# Nanobody substitutions at an interface with molybdenum cofactor guanylyltransferase

Target, molybdenum cofactor guanylyltransferase from *Shewanella amazonensis*: MSLRIDAVILAGGQARRMGGQDKGLVELLGKPMIEHAITRIQPQVKEILINANRNQNLYAQFADCVFGDEDSGFLGPLAGMVTAMGKTQADLLLVVPCDCPCLPTDLVARMAAALEAEAADLAVASDGEYEQPVVMLLKPSLRDSMKAFLAAGERKIDFWYAKHKVAVVSFADQPNAFVNVNTPEQVEQLSKALTQ

Starting nanobody (VHH): EVQLVESGGGLVQPGGSLRLSCAASGFTFSYKRMSWVRQAPGKGLEWIGRILVAGRTKYNPSLKSLVTISRDNSKNTLYLQMNSLRAEDTATYYCATGTTDGNLRAFDYWGQGTTVTVSS

Co-folded model of the target and the binder:
């Protein structure tokens, strides 16, 4: 396969359960959460883009392409995805959240293989029990579909991708790969697990 | 006090290799993207490349095959490996913070430089 694959890391949300801190900059084992995500993804993709609406000067330490949402009328992760699909020059775009520090090192390989084998429009990861809507591999040509969905007032990611042919890719062999770190307790628990 | 101290320069024969180091102190090195820049005698500054916090590199296209940038965050040290050196690579080599692709910007700190001379 000679396809170019880029990744966008979505860093646009607030960590309200962590005092409104920028989720991507919350530290785990002395490193910002986004650094953990980048470390997992960067060997698998050509370029990394960061979607962030604040702290862009800090995110620029981690990537050359840092951008906010282009359309002020749209909210949520789909707005960041629409913007990324307009900026990437890749054949496929991997979408991941900034608060997943344990992403699989074979994520792109397995998702790209499934997308091709099923002739799907996009692939979505599963931990074996639940789909992970913000972990997907998609064609940037889906941008107009996503824009139309947002313009119709819709926002839920899984409602959007249900309109397309989806390859669901199970990572049941790596059940903890998609844990999100959303609370100080989760940071502490994961820190202990990684140092024990 | 922020300090960037380059080392490893000296005289090297054409075709030789050299590894430069940049020791950083007085700031959180592991949170900063870092760059190498050089200045040949009587010439302007030439951007060599940069390394992001998580280790991804980008290089000046004209130097890409000759150089490799790496970092060791546990030692607060930035490295420049240079191979197949030519007389035109004679320059003072600087490490710096904050430089972007191909365009030099004002940035926080520069080292004092280390001189590399490529000569028979």
């Amino acid at each position: 396969m000679s396809l170019r694959i880029d990744a966008v890391i979505l860093a646009g949300g607030q960590a309200r359960r962590m005092g409104g801190q920028d989720k991507g900059l919350v530290e785990l084992l002395g490193k910002p959460m986004i650094e953990h995500a980048i470390t997992r993804i960067q060997p698998q993709v050509k370029e990394i883009l960061i979607n962030a609406n604040r702290n862009q000067n800090l995110y620029a330490q981690f990537a050359d392409c840092v951008f906010g949402d282009e359309d002020s009328g749209f909210l949520g992760p789909l707005a960041g995805m629409v913007t990324a699909m307009g900026k990437t020059q890749a054949d496929l775009l991997l979408v991941v959240p900034c608060d997943c520090p344990c992403l699989p090192t074979d994520l792109v390989a397995r998702m790209a293989a499934a997308l091709e084998a099923e002739a799907a429009d996009l692939a979505v990861a599963s931990d074996g029990e639940y789909e992970q809507p913000v972990v997907m591999l998609l064609k940037p040509s889906l941008r107009d579909s996503m824009k139309a969905f947002l313009a119709a007032g819709e926002r839920k990611i899984d409602f959007w991708y249900a309109k397309h042919k989806v390859a669901v890719v199970s990572f049941a062999d790596q059940p903890n790969a998609f844990v999100n770190v959303n609370t100080p307790e989760q940071v502490e628990q994961l820190s202990k697990a990684l140092t024990q | 006090e922020v300090q960037l101290v380059e080392s490893g320069g000296g005289l090297v024969q054409p075709g030789g290799s050299l590894r430069l180091s940049c020791a950083a102190s007085g700031f959180t090195f592991s949170y900063k993207r870092m760059s190498w820049v050089r200045q040949a005698p009587g010439k302007g500054l030439e951007w060599i490349g940069r390394i992001l916090v998580a280790g991804r590199t980008k290089y000046n296209p004209s130097l890409k095959s000759l150089v490799t940038i790496s970092r060791d965050n546990s030692k607060n040290t930035l490295y420049l490996q240079m191979n197949s050196l030519r007389a035109e690579d004679t320059a003072t080599y600087y490490c710096a913070t904050g430089t972007t692709d191909g365009n030099l910007r004002a940035f926080d700190y520069w080292g004092q430089g280390t001189t590399v001379t490529v000569s028979s």

The site on the target comprised a helical face carrying Glu35, Ile38 and Gln42, the loop and strand from Val45 to Ile48, and the helix and loop from Ala60 to Asp64, together with the loop residue Pro32. The starting nanobody engaged it mainly through CDR1 and CDR2. Numbering is sequential along each chain and follows no antibody scheme.

All structures and effects reported here came from structure prediction and may not match real binding. Each mutant was compared with its parent, the best design up to that point.

## CDR1 and the Ala60–Asp64 segment

Arg33Tyr, in CDR1, was predicted to diminish binding sharply. Arg33 had formed a salt bridge with target Asp64, hydrogen-bonded to the backbone of target Ala60, and engaged target Gln61 through packing and a hydrogen bond from its own backbone. The mutant could not be placed reliably, suggesting that a rigid, neutral ring was a poor replacement for a flexible cation.

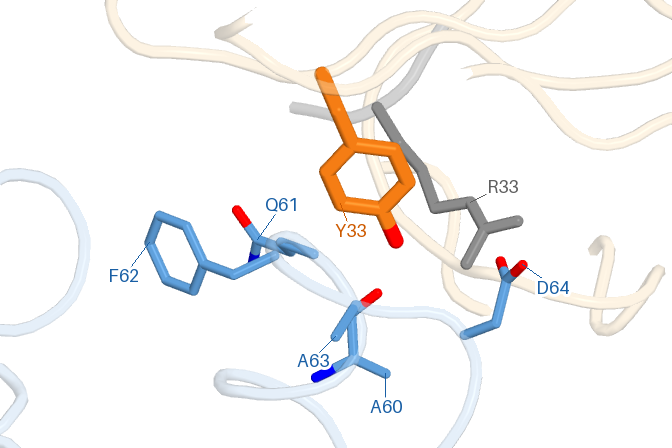
Arg33Tyr beside target Ala60–Asp64, with the old side chain in gray, the new one in orange and target residues in blue. Dashes in these pictures mark polar contacts in a single prediction; the text goes by what most predictions agree on, which may be fewer bonds.

Combining Arg33His with Lys58His in CDR2 also greatly diminished predicted binding and left the pose uncertain. Lys58 had only grazed target Asp64. Two shorter, mostly neutral histidines probably complemented this acidic spot poorly, although their effects were not separated.

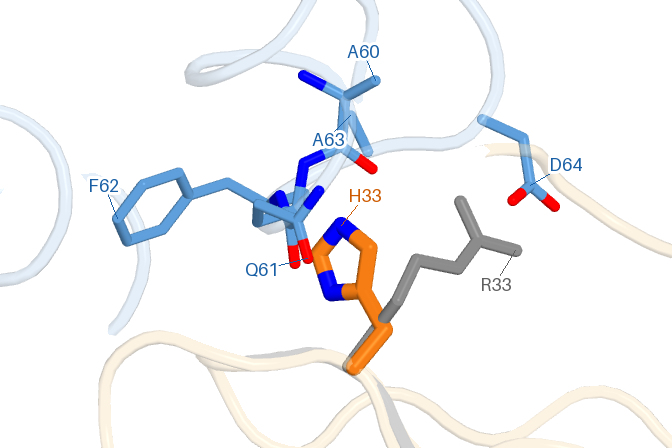
Arg33His, overlaid on the parent's pose, near target Ala60–Asp64.

Arg33Lys was predicted to boost binding, and this mutant became the parent. Lysine preserved the positive charge and the contacts with target Ala60 and Gln61, but lacked the salt bridge to Asp64. That bridge therefore appeared dispensable here, though the contacts did not explain the gain.

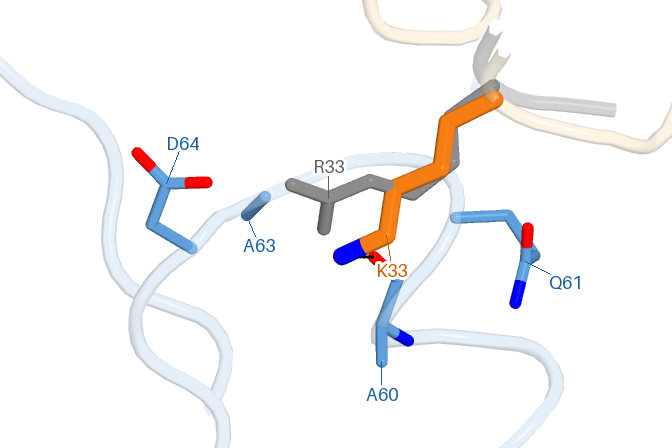
Arg33Lys with target Ala60, Gln61, Ala63 and Asp64.

## CDR2 and CDR1 around Gln42 and Gln61

The CDR2 pair Ala54Thr and Arg56Glu was predicted to diminish binding severely. In the parent, the Ala54 backbone hydrogen-bonded to target Gln42, while Arg56 lay against Gln42 and bonded to the target backbone at Gln42, Val45 and Lys46. Glutamate cannot donate such bonds to backbone carbonyls, which may explain why no dependable pose emerged, but the threonine could also have contributed.

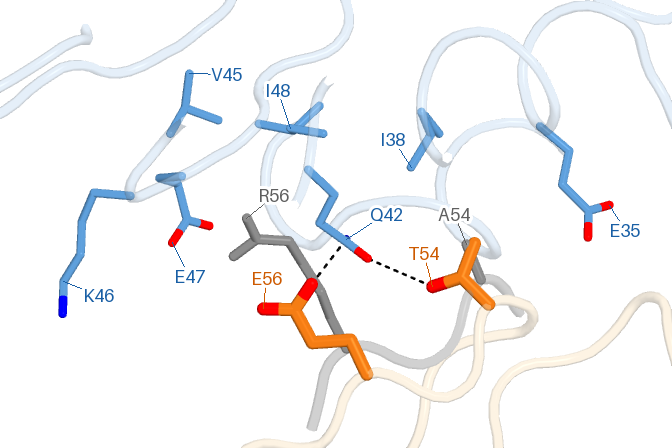
Ala54Thr and Arg56Glu near target Glu35, Ile38, Gln42 and Val45–Ile48.

With Val53Leu, predicted binding was greatly diminished. Val53 had rested against target Gln61 and Phe62 and shared a backbone-to-backbone hydrogen bond with Gln61. The mutant's placement was uncertain, but so close an approach of the two main chains may have left no room for a longer side chain.

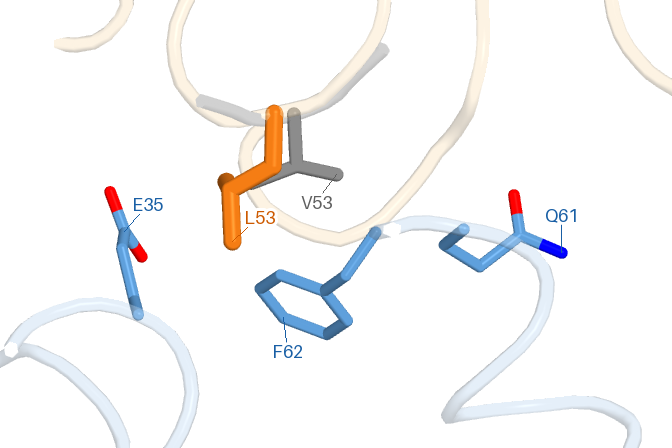
Val53Leu, overlaid on the parent's pose, with target Glu35, Gln61 and Phe62.

Lys32Tyr together with the reversion Lys33Arg was predicted to diminish binding. Tyr32 packed against target Gln61, which Lys32 had scarcely reached. Arg33 recovered its salt bridge to target Asp64, and binder Leu52 gained contact with target Phe62. These added contacts did not account for the decline, and neither substitution was tested alone in this parent.

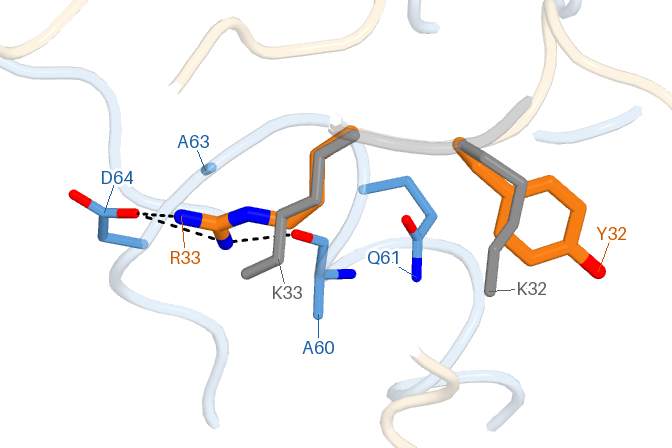
Lys32Tyr and Lys33Arg beside target Ala60, Gln61, Ala63 and Asp64.

Arg56Tyr diminished predicted binding. The ring still lay against target Gln42, but the hydrogen bonds to the target backbone disappeared, as did the bond from binder Ala54 to Gln42. Binder Leu52 gained packing with target Phe62 and binder Lys58 formed a salt bridge with target Glu47, apparently without compensating.

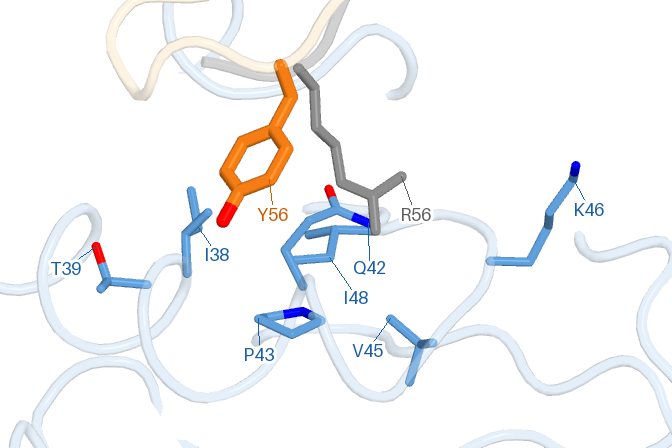
Arg56Tyr among target Ile38, Gln42, Val45, Lys46 and their neighbours.

Arg56Asp was predicted to diminish binding markedly, and it gave no trustworthy complex. Aspartate lacks both the reach and the hydrogen-bond donors of arginine, and its negative charge was probably ill suited to the target's backbone carbonyls and nearby Glu47.

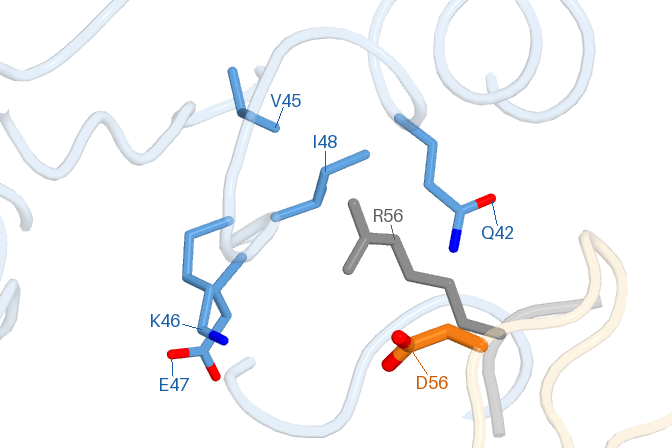
Arg56Asp with target Gln42 and Val45–Ile48.

## The Pro32 edge and the surroundings of Asp64

Tyr31Leu in CDR1 with Arg50His in CDR2 was predicted to boost binding, and both were carried forward. Leu31 kept the packing against target Pro32 but gave up the tyrosine's hydrogen bond to target Glu27. His50 met target Asp64 through a hydrogen bond in place of a salt bridge.

Elsewhere, binder Leu52 and Val53 gained packing against target Phe62 and Glu35, respectively. Binder Lys33 lost its bond to the target Ala60 backbone, and binder Lys58 lost a salt bridge it had made with Asp64 in the parent. Closer seating of CDR2 may have outweighed these polar losses, but neither substitution could be credited alone.

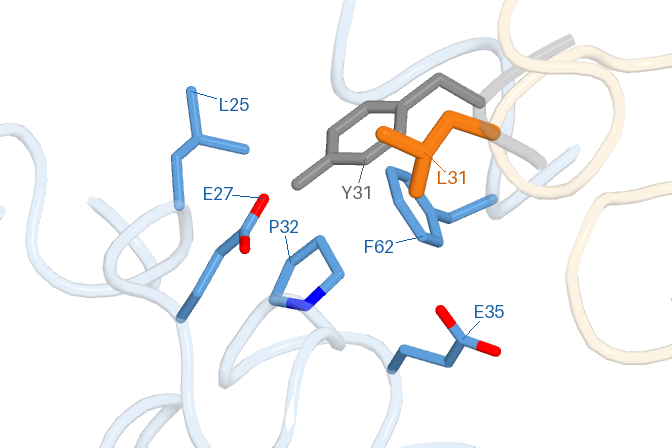
Tyr31Leu near target Leu25, Glu27, Pro32, Glu35 and Phe62.

In the new parent, Leu52Phe diminished predicted binding. Phenylalanine retained the leucine's contacts with target Phe62 and Ala63 and extended to Asp64. A bulky ring beside that carboxylate may have been unfavorable, even though binder Lys58 gained a salt bridge to target Glu47.

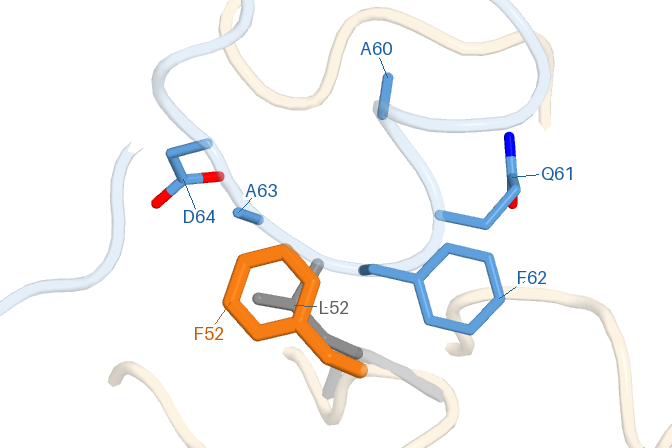
Leu52Phe against target Ala60–Asp64.

Lys58Arg left predicted binding essentially unchanged and was not retained. Whereas lysine had only brushed target Asp64, arginine formed salt bridges with both Glu47 and Asp64. Such surface pairings may have returned little more than the cost of shedding water and ordering the side chain.

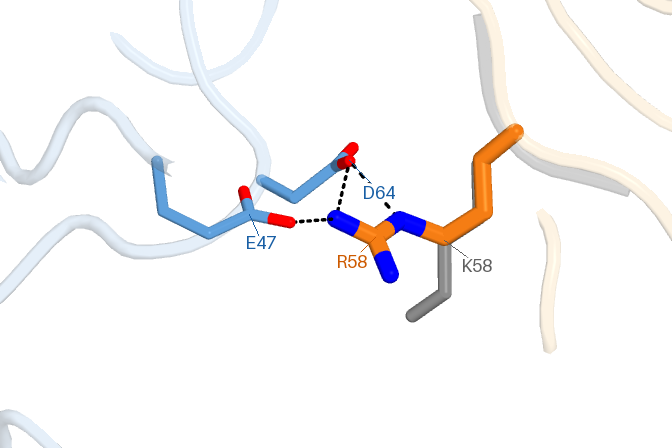
Lys58Arg with target Glu47 and Asp64.

## The CDR2 tip and its neighbours

Lys32Ser with Val53Asn was predicted to diminish binding strongly, and no reliable pose was obtained. Lys32 had made only marginal contact with target Gln61, whereas Val53 had packed against target Glu35, Gln61 and Phe62 and bonded to the Gln61 backbone. A polar amide in that snug position was the likelier cause, although it was not tested separately.

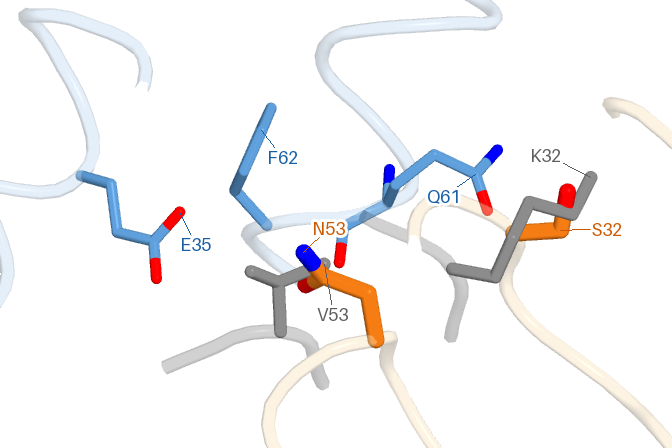
Lys32Ser and Val53Asn near target Glu35, Gln61 and Phe62.

Leu52Gln plus Arg56Glu sharply diminished predicted binding. The pair replaced both the nonpolar side chain lying on target Phe62 and Ala63 and the donor to the target backbone at Gln42, Val45 and Lys46. Either change could have left the complex as poorly defined as it was, and the result matched those of the other mutants with an acid at position 56.

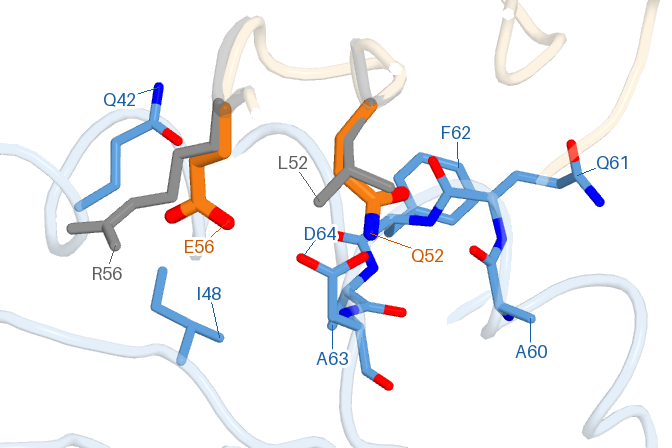
Leu52Gln and Arg56Glu, overlaid on the parent's pose, with target Gln42, Ile48 and Ala60–Asp64.

Ala54Leu was predicted to diminish binding. Leu54 kept the hydrogen bond from its backbone to target Gln42 and added packing against target Glu35 and Ile38, but binder Val53 lost contact with Glu35. The larger side chain may have competed with its neighbour for space on the helix.

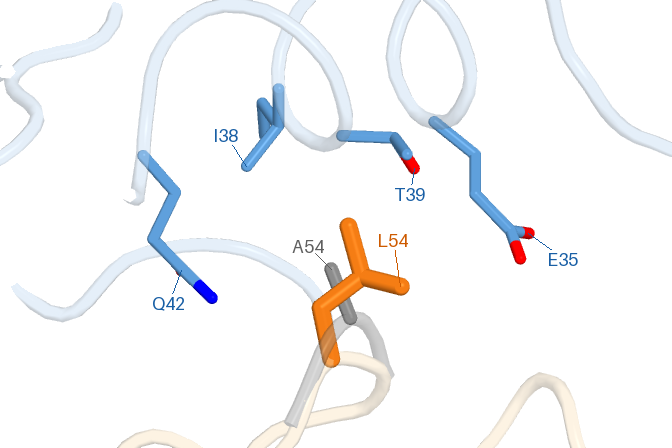
Ala54Leu facing target Glu35, Ile38, Thr39 and Gln42.

## The CDR loops around Ala60 and Gln61

Together, Lys33Asn and Leu52Val greatly diminished predicted binding, leaving the nanobody's position in doubt. Lys33 had packed against and hydrogen-bonded to target Gln61, and Leu52 had covered target Phe62 and Ala63. Both replacements were shorter and one removed a positive charge, so lost reach, lost charge or both may have been responsible.

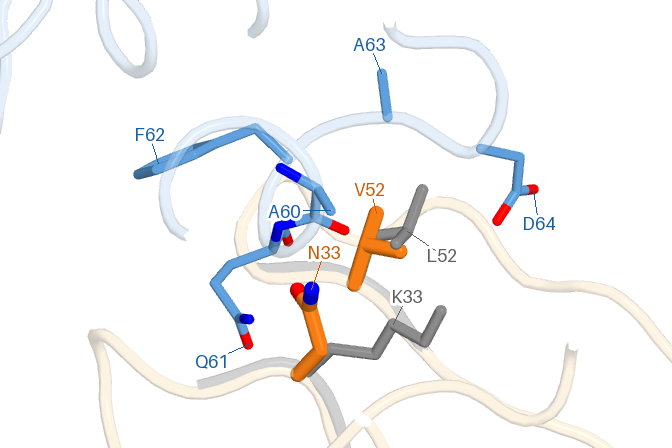
Lys33Asn and Leu52Val, overlaid on the parent's pose, beside target Ala60–Asp64.

Lys33Arg with Thr99Val in CDR3 was predicted to boost binding, and both were kept. Arg33 maintained the contacts with target Gln61 and restored the hydrogen bond to the Ala60 backbone and the salt bridge to Asp64. Val99 packed against target Ala60, whereas threonine had only skimmed Asn57, Ala60 and Gln61. Binder Lys58 also gained salt bridges to target Glu47 and Asp64.

Exchanging a hydroxyl for a methyl plausibly suited the small nonpolar surface of Ala60. However, Thr99Val was never tested alone, and arginine had not outperformed lysine at position 33 in earlier backgrounds, so the gain could be assigned only to the pair.

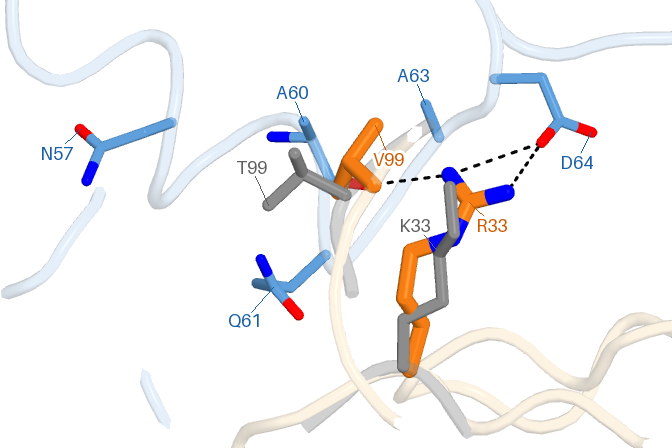
Lys33Arg and Thr99Val with target Asn57, Ala60, Gln61, Ala63 and Asp64.

## The whole interface

The best design carried Tyr31Leu, Arg50His and Thr99Val, with position 33 back at arginine. Its predicted binding was far stronger than that of the starting nanobody, and its interface was modelled with confidence.

Final nanobody: EVQLVESGGGLVQPGGSLRLSCAASGFTFSLKRMSWVRQAPGKGLEWIGHILVAGRTKYNPSLKSLVTISRDNSKNTLYLQMNSLRAEDTATYYCATGVTDGNLRAFDYWGQGTTVTVSS

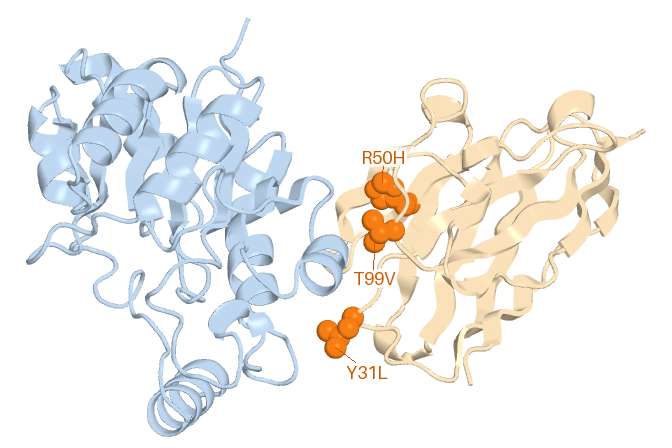
The final complex, with the target in pale blue, the nanobody in pale orange and side chains that differ from the start as orange spheres.

The predictions favored a binder anchored by long, positively charged side chains: arginine or lysine at position 33 beside target Ala60, Gln61 and Asp64, and arginine at 56 to bond with the target backbone at Gln42, Val45 and Lys46. Between them, they favored closely sized nonpolar residues, with Leu52 on target Phe62 and Ala63, Val53 on Glu35, Gln61 and Phe62, and Ala54 against Ile38 and Gln42. Leu31 with His50, and Val99 with Arg33, were favored as pairs.

The changes to avoid, on the same predictions, were neutral residues at 33, acids or tyrosine at 56, and extra bulk at 52–54. Polar residues at 52 or 53 and valine at 52 also fared badly, though only double mutants tested them. Additional salt bridges or packing contacts did not by themselves boost predicted binding.